# Antibody Fv mutations against the addiction module toxin RelE

Target, RelE from Pseudomonadota (residues unprefixed): MARVEWTKHALKQLKSIPGNYRKAISEKISMLQRYPALVANLDIKKMAGGEGEFRMRVGDYRVIYRIENGEPVVITIQRIARRTSTTY

Starting Fv (heavy chain H: and light chain L:, each numbered sequentially): VH: QVQLQQPGAELVRPGASVKLSCKASGYTFTRYAMNWFKQRPDQGLEWIGRIFTDDGDTHYNQKFKDKAILTVDRSSSTAYMQLSSLTSEDSAVYYCTREDLEVGSPDALDYWGQGTSVTVSS VL: DVVMTQTPLSLPVSLGDQASISCRSSQTLVNSYGDTVLHWYLQKPGQSPKLLIYKVSNRYSGVPDRFSGSGSGTDFTLKISRVEAEDLGVYFCSQHLKGPLTFGGGTKLEIK

Folding the sequences together gives this model.
């Protein structure tokens, strides 16, 4: 299983997210820890122009992370984005 | 340093189309949505729409949904707006401006391009 | 659409004066995170808009402390404690709660 690490910035962002969405994000990250086994079940894209970053979509949220291969594989959650704070 | 580069002017004929560019540099392009505004002296600033640069999804002001098409080229960090069926009412300055999508951001438009002056004349 | 109404339309001042600009929204601007998403921009002559104040009262990076924002509900105010020549231009308030994003009509700050 991969080890998941969080930047201080990403943890602070997670705490500001409403609880039901925070739970949904945590569940998808738990699936991501099974890298590479469950990756096909997740909405993931490699980000262009980033420093080897990936984006996992969870509802209106985007979890931005990096992967370092090794024993164990380390996944670092860099930041969390959302579509916008605007209702449309 | 953050830059949003727009061409200074476009002269176009009525009925034609124009594709306006907004080339981003100095920041991670996919971290921000790109918004577009129209400004005429007598009508202030009008929001045309936004495009989410990571997946290309869009929100449009209903007023502009049949006038403007927003796209991005992620490989060149460039956002585009195509305006169609141009009339004199489309003569204006058009701005691109970025919106931080991070949780906890200001939820504001913190950098603006210099604007493209579009003139529609016969 | 959320309507943003600014007063005055034009504000003539002498350098060193205090200036006060009012913005009223047609509804409250509090989002689901508890933030009031009312912002102020300055457009200097021949330039694009620049962010001054976000979420009512927060100065954006590099904005002098002579600029301050206040307000609640639907009534908001931008104050400039001592107007300098570089402060001249058109001030806009905006709301970021609902699409379409909307701006006030602008207040032109100009020399008497």
């Amino acid at each position: 299983m991969a080890r998941v690490e969080w930047t201080k910035h990403a943890l602070k962002q997670l705490k500001s997210i409403p609880g039901n969405y925070r739970k949904a994000i945590s569940e998808k990250i738990s699936m991501l820890q099974r890298y590479p086994a469950l990756v096909a079940n997740l909405d993931i894209k490699k980000m262009a122009g980033g420093e080897g970053e990936f984006r996992m979509r969870v509802g209106d949220y985007r979890v931005i992370y990096r992967i370092e291969n090794g024993e164990p594989v380390v996944i670092t959650i860099q930041r969390i984005a959302r579509r916008t704070s605007t209702t449309y | 340093q953050v830059q949003l580069q727009q061409p200074g002017a476009e002269l176009v004929r009525p009925g034609a189309s124009v594709k306006l560019s907004c080339k981003a540099s100095g920041y991670t392009f996919t971290r921000y949505a790109m918004n577009w505004f129209k400004q005429r002296p007598d009508q202030g600033l009008e929001w045309i729409g936004r495009i989410f640069t990571d997946d290309g999804d869009t929100h449009y002001n209903q007023k502009f949904k049949d006038k403007a098409i927003l796209t991005v080229d992620r490989s060149s960090s460039t956002a585009y707006m195509q305006l169609s069926s141009l009339t004199s009412e489309d003569s204006a300055v058009y701005y691109c401006t970025r919106e931080d999508l991070e949780v906890g951001s200001p939820d504001a438009l913190d950098y603006w391009g210099q604007g493209t002056s579009v003139t529609v004349s016969s | 659409d959320v309507v943003m109404t600014q007063t005055p339309l034009s504000l003539p001042v002498s350098l060193g004066d205090q200036a006060s600009i009012s913005c009223r929204s047609s509804q409250t601007l509090v989002n689901s995170y508890g933030d009031t998403v009312l912002h102020w921009y300055l457009q200097k002559p021949g330039q694009s808009p620049k962010l001054l104040i976000y979420k009512v009262s927060n100065r954006y990076s590099g904005v002098p402390d002579r600029f301050s924002g206040s307000g609640s509900g639907t009534d908001f105010t931008l104050k400039i404690s001592r107007v300098e020549a570089e402060d001249l231009g058109v001030y806009f308030c905006s709301q970021h709660l609902k699409g379409p994003l909307t701006f006030g009509g602008g207040t032109k700050l100009e020399i008497k």

All structures and outcomes here are a model's predictions and may differ from real binding.

## Trial 1: H:L101S

H:L101 in CDR-H3 lay against R83 and shared a backbone hydrogen bond with R82. It seemed from the prediction that H:L101S left affinity far lower than in the starting design, which remained the parent (the best design so far). The mutant could not be placed reliably on the target. Serine can make the same backbone bond, so leucine's nonpolar bulk may have been needed to seat the loop.

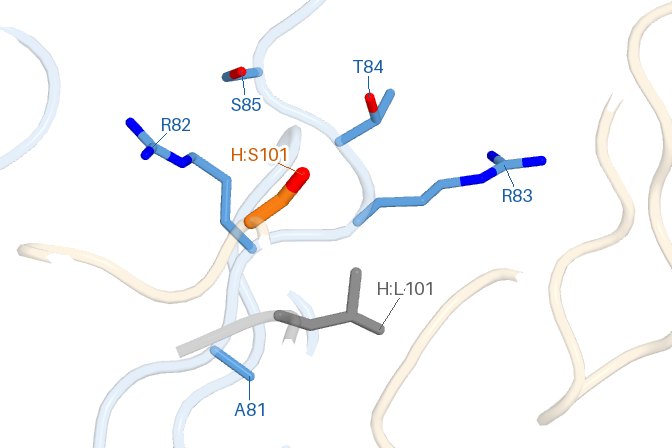
H:L101S beside target residues A81 to S85, with the old side chain gray, the new one orange and the target blue. The close-ups each come from a single predicted structure, whose polar contacts are dashed; the discussion ignores those that don't recur across predictions.

## Trial 2: H:F52S, H:D55N, L:L97H

In CDR-H2, H:F52 rested on R83 and H:D55 formed salt bridges with R57, R62 and R83. In CDR-L3, L:L97 hydrogen-bonded to T87 through its backbone. Following these mutations, the target was predicted to be bound far worse than by the parent, and they were dropped. No dependable binding mode emerged. Losing a negative charge among arginines was a plausible cause, but no mutation was tested alone.

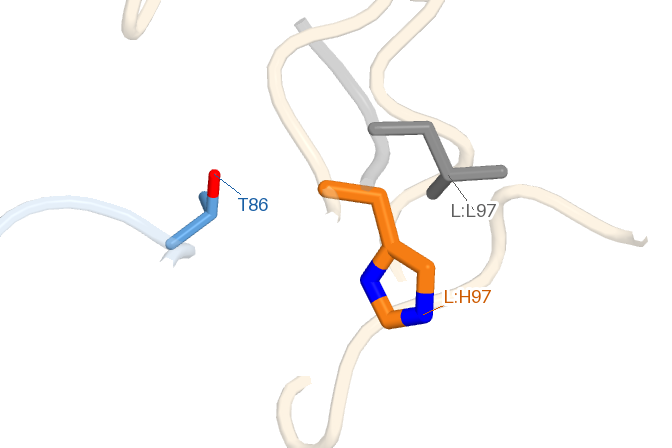
L:L97H with target residue T86.

## Trial 3: H:F52Y

H:F52Y added a hydroxyl to the ring lying on R83. Predicted binding stayed about where it was, and the parent was kept. Tyrosine preserved that contact and hydrogen-bonded to the T84 backbone. H:R50 traded its bond to T84 for one to Y88, while the H:Y60–Y88 and H:D107–S85 bonds disappeared, so gains and losses may have cancelled.

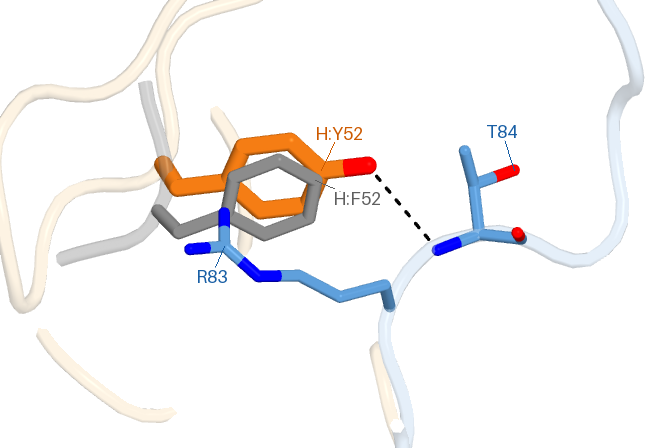
H:F52Y with target residues R83 and T84.

## Trial 4: H:F52G

H:F52G removed the same ring, and its packing with R83, altogether. The takeaway was that predicted binding improved, making this the new parent. Glycine only grazed T84, but the Fv shifted. H:D54 gained contact with M47 and a backbone hydrogen bond to A48, and H:R50 approached R82. The H:W47–Y88 contact, the H:D57–R83 salt bridge and an H:R50–T84 hydrogen bond were lost. The extra room or flexibility probably let CDR-H2 settle against the target's M47–G49 loop.

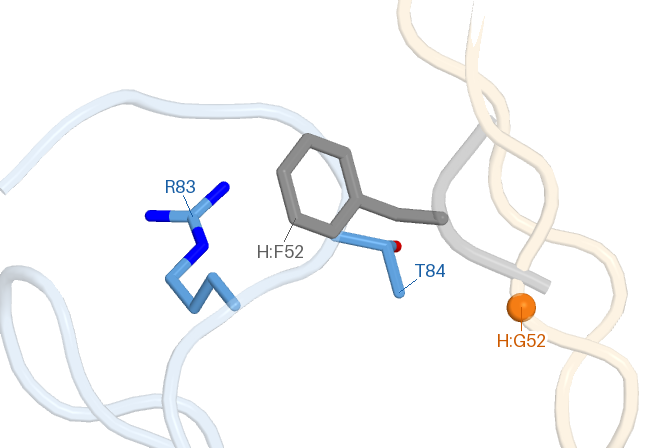
H:F52G with target residues R83 and T84.

## Trial 5: H:R50D

H:R50 in CDR-H2 lay along T84 and hydrogen-bonded to its backbone, close to the like charge of R82. Relative to the parent, H:R50D lowered the computed affinity and was discarded. The Fv bound in a different orientation, with the aspartate just brushing A48 and G49. Arginine's reach to T84 apparently mattered more than any repulsion from R82.

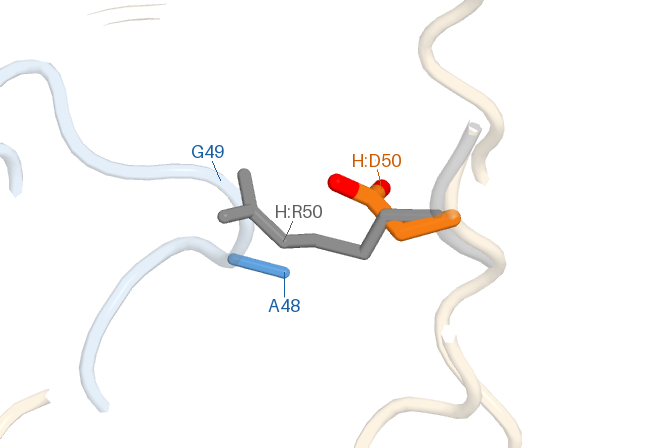
H:R50D with target residues A48 and G49, the old binder laid onto the new pose.

## Trial 6: L:Y33R

In the parent, L:Y33 of CDR-L1 made only glancing contact with S16, P18 and Y61. It appeared that L:Y33R left predicted affinity higher, and it was carried forward. Arginine lay against S16, I17 and R82 and hydrogen-bonded to Y61, while H:V103 gained packing with A81. The long, flexible side chain probably reached a surface the ring had missed, enough to offset the nearby positive charge of R82.

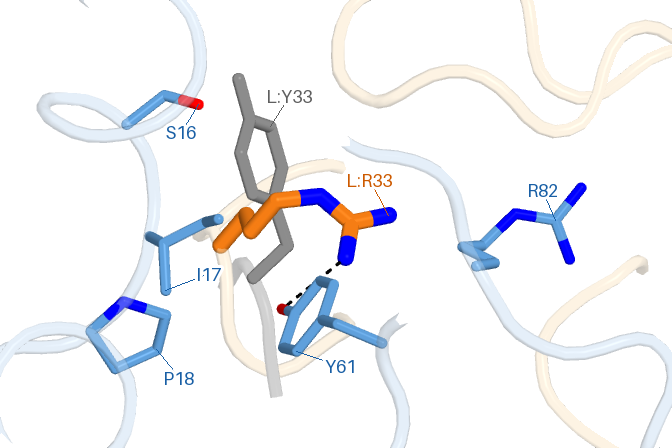
L:Y33R with target residues S16, I17, P18, Y61 and R82.

## Trial 7: H:E102N

H:E102 in CDR-H3 hydrogen-bonded to the helix residues H9 and Q13, and lay against R79 in a salt bridge. Following H:E102N, the target was expected to be bound far worse, so the parent stood. The Fv adopted another pose, leaving asparagine in marginal contact with K46. Shorter and neutral, it presumably could not tie the helix and R79 together.

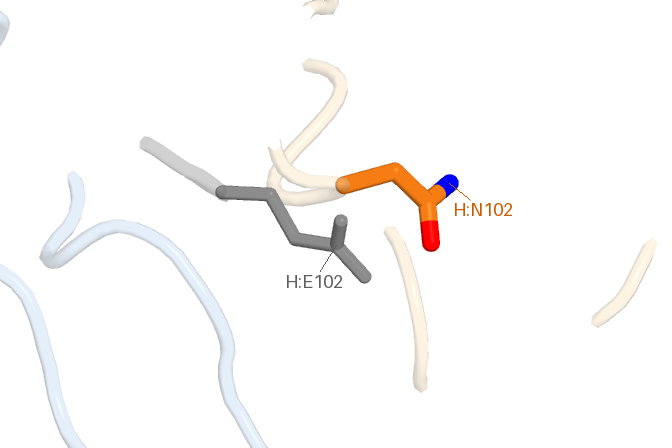
H:E102N, the old binder laid onto the new pose, with no target residue near enough to draw.

## Trial 8: H:V103S, L:L97Q, L:G99K

H:V103 in CDR-H3 nestled among Q13, I17, Y61, I80 and A81, its backbone hydrogen-bonding to Q13 and I80. In CDR-L3, L:L97 only skimmed Y88 and L:G99 had no lasting contact. With these mutations, modelled binding went down sharply, and none was kept. The model found no reliable placement. A small polar serine would suit that largely hydrophobic pocket poorly, though the light-chain mutations may have contributed.

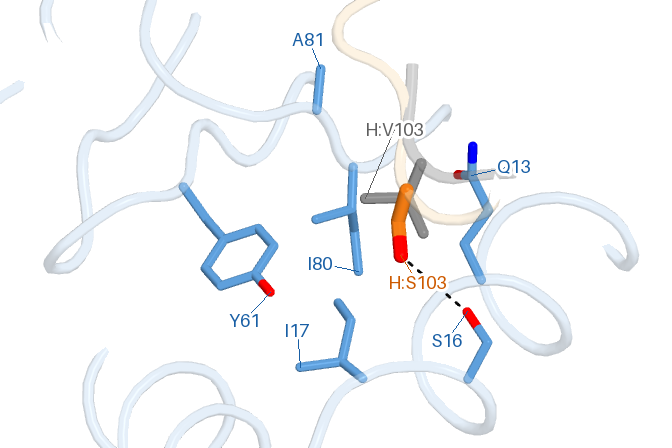
H:V103S with target residues Q13, S16, I17, Y61, I80 and A81.

## Trial 9: H:T58V, H:D100W, H:L101E

H:T58 in CDR-H2 lightly touched T84, as H:D100 in CDR-H3 did R82. H:L101 now rested on R82 and T84, retaining its backbone bond to R82. The upshot was that predicted binding deteriorated greatly, and the parent was retained. Again the complex was too uncertain to read contacts from. The result fitted a need for nonpolar bulk at H:101, as in trial 1, but the large tryptophan or H:T58V could also have been responsible.

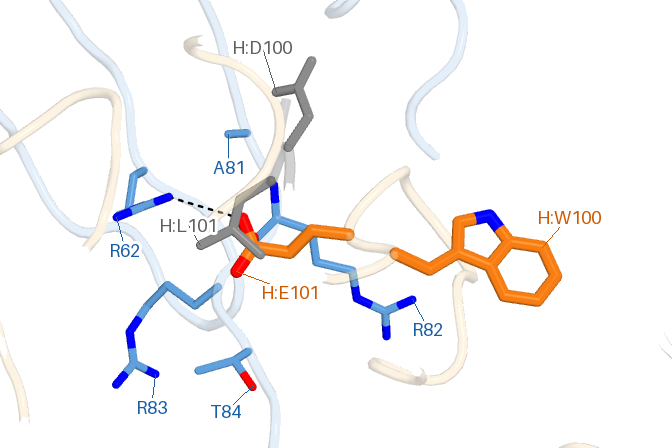
H:L101E and H:D100W with target residues R62 and A81 to T84.

## Trial 10: H:V103P, L:L97Y, L:G99N

These mutations revisited H:V103, in its pocket by I80, along with L:L97 at the fringe of Y88 and the unengaged L:G99. Relative to the parent, computed affinity was lowered, and the set was dropped. The Fv docked differently, with proline against I44, K45 and F54, tyrosine against E51, and asparagine making no stable contact. Proline lacks a backbone NH, which could have disrupted pairing with I80, but its effect was not isolated.

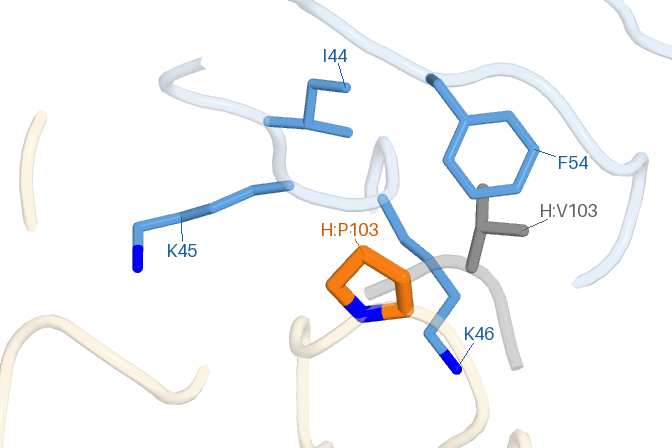
H:V103P with target residues I44, K45, K46 and F54, the old binder laid onto the new pose.

## Trial 11: H:V103I

H:V103I alone added a methylene to the side chain enclosed by Q13, I17, Y61, I80 and A81. It seemed to leave predicted affinity far lower, and the parent stayed. The pose shifted and isoleucine held no consistent contact. H:R50 lost T84, while H:W47 and H:H59 met Y88 and H:D54 formed a salt bridge with R55. The contacts did not explain why so conservative a mutation cost so much.

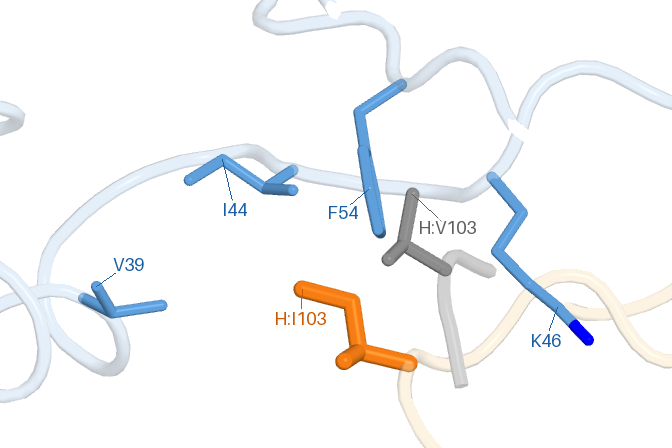
H:V103I with target residues V39, I44, K46 and F54, the old binder laid onto the new pose.

## Trial 12: H:T58Y, H:V103I, L:L97E

The same pocket mutation was combined with mutations of H:T58 and L:L97, which were in slight contact with T84 and Y88 respectively. Following all three, the target was predicted to be bound better, and this design became the parent.

This time isoleucine kept all of valine's packing and backbone bonds. H:Y58 only brushed T84 and S85, and L:E97 made no persistent contact. H:D107 gained packing with R82 and L:S32 a hydrogen bond to Y61, while L:R33 lost S16. Given trial 11, the companion mutations evidently changed how isoleucine fared, although their sparse contacts did not show how. The gain belonged to the combination.

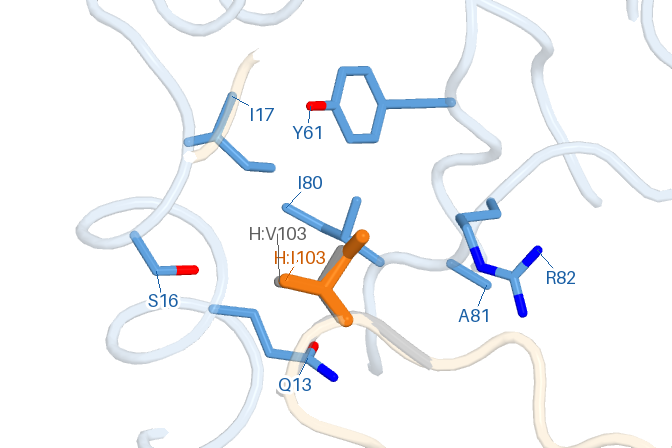
H:V103I with target residues Q13, S16, I17, Y61, I80, A81 and R82.

## Trial 13: L:R33Y

L:R33Y restored the original tyrosine where arginine touched I17 and hydrogen-bonded to Y61, near R82. Modelled binding went down, so arginine was kept. Tyrosine leaned on Y61 but lacked the hydrogen bond and the I17 contact. As in trial 6, those interactions appeared to outweigh charge repulsion.

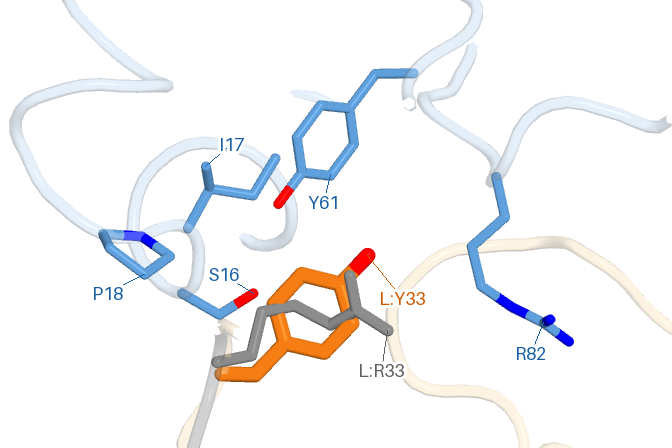
L:R33Y with target residues S16, I17, P18, Y61 and R82.

## Trial 14: H:D55Y

H:D55 now formed salt bridges with R55 and R62 and hydrogen-bonded to T84 and, through backbone, to K45. The takeaway for H:D55Y was that predicted binding deteriorated, leaving the parent in place. Tyrosine lay against K45 and R55 and bonded to the K45 backbone. H:D57 took over R62 and the T84 bond but gave up K45, and H:D54 lost M47 and A48. A compact carboxylate probably suited this basic patch better than a bulky neutral ring.

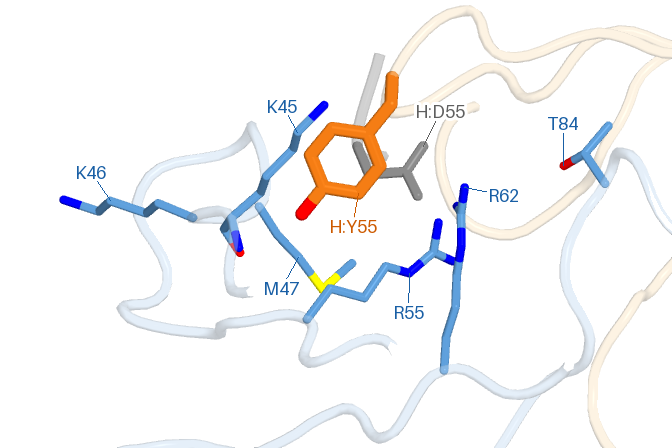
H:D55Y with target residues K45, K46, M47, R55, R62 and T84.

## Trial 15: H:H59Q

H:H59 in CDR-H2 lay against S85, T86 and Y88, hydrogen-bonding to the backbone and side chain of T86. Relative to the parent, H:H59Q neither clearly raised nor lowered computed affinity, and it was not adopted. Glutamine kept S85, Y88 and the bond to the T86 backbone. L:R33 regained S16, while H:D107 lost its packing with R82. The amide seemed to cover the most useful part of histidine's role.

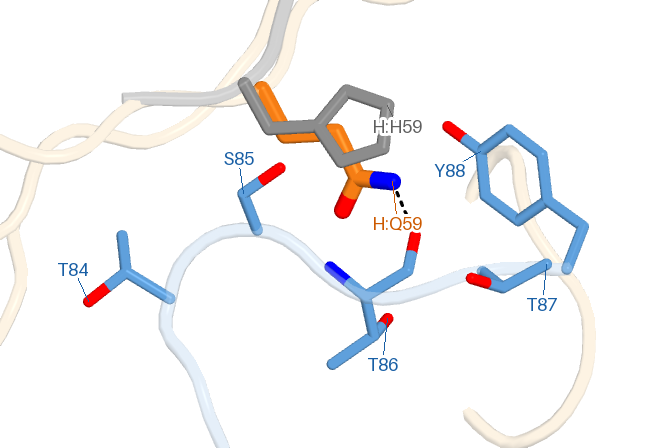
H:H59Q with target residues T84 to Y88.

## The best design

The best design came from trial 12 and was predicted to bind far better than the starting Fv, with a confidently modelled interface. It carried H:F52G, H:T58Y, H:V103I, L:Y33R and L:L97E.

Final sequence: VH: QVQLQQPGAELVRPGASVKLSCKASGYTFTRYAMNWFKQRPDQGLEWIGRIGTDDGDYHYNQKFKDKAILTVDRSSSTAYMQLSSLTSEDSAVYYCTREDLEIGSPDALDYWGQGTSVTVSS VL: DVVMTQTPLSLPVSLGDQASISCRSSQTLVNSRGDTVLHWYLQKPGQSPKLLIYKVSNRYSGVPDRFSGSGSGTDFTLKISRVEAEDLGVYFCSQHEKGPLTFGGGTKLEIK

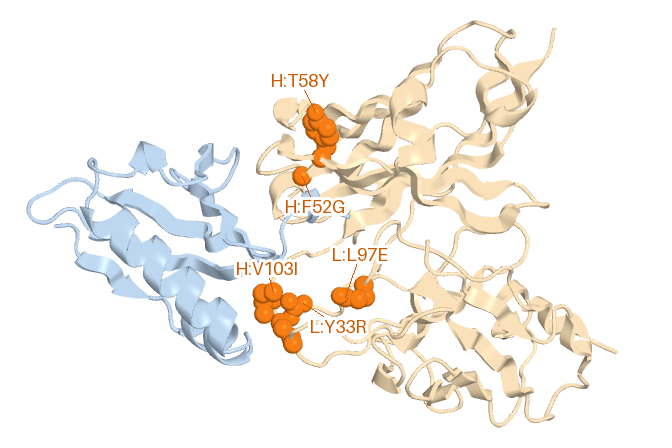
The final complex, with the target pale blue, the binder pale orange and side chains that differ from the start as orange spheres.

## What the predictions favor against RelE

The predictions favored anchoring CDR-H3 along the R79–R82 strand. That meant leucine at H:101 against R82 and T84, glutamate at H:102 reaching H9, Q13 and R79, and a branched hydrophobic residue at H:103 in the pocket lined by I17, Y61 and I80. Valine served there, whereas isoleucine was favored only alongside H:T58Y and L:L97E.

Acidic side chains matched the target's basic surface, with H:D54, H:D55 and H:D57 facing K45, R55, R57 and R62, and H:E99 and H:D107 facing R82. Glycine was preferred to an aromatic ring at H:52, and either histidine or glutamine suited H:59 beside S85–Y88. Charge alone was a poor guide, since arginines at H:50 and L:33, which contacted T84 and Y61 respectively, were favored despite lying near R82.

The predictions argued against serine at H:101, asparagine at H:102, tyrosine at H:55 and aspartate at H:50. Serine and proline at H:103 also looked unpromising, though they were tried only with other mutations.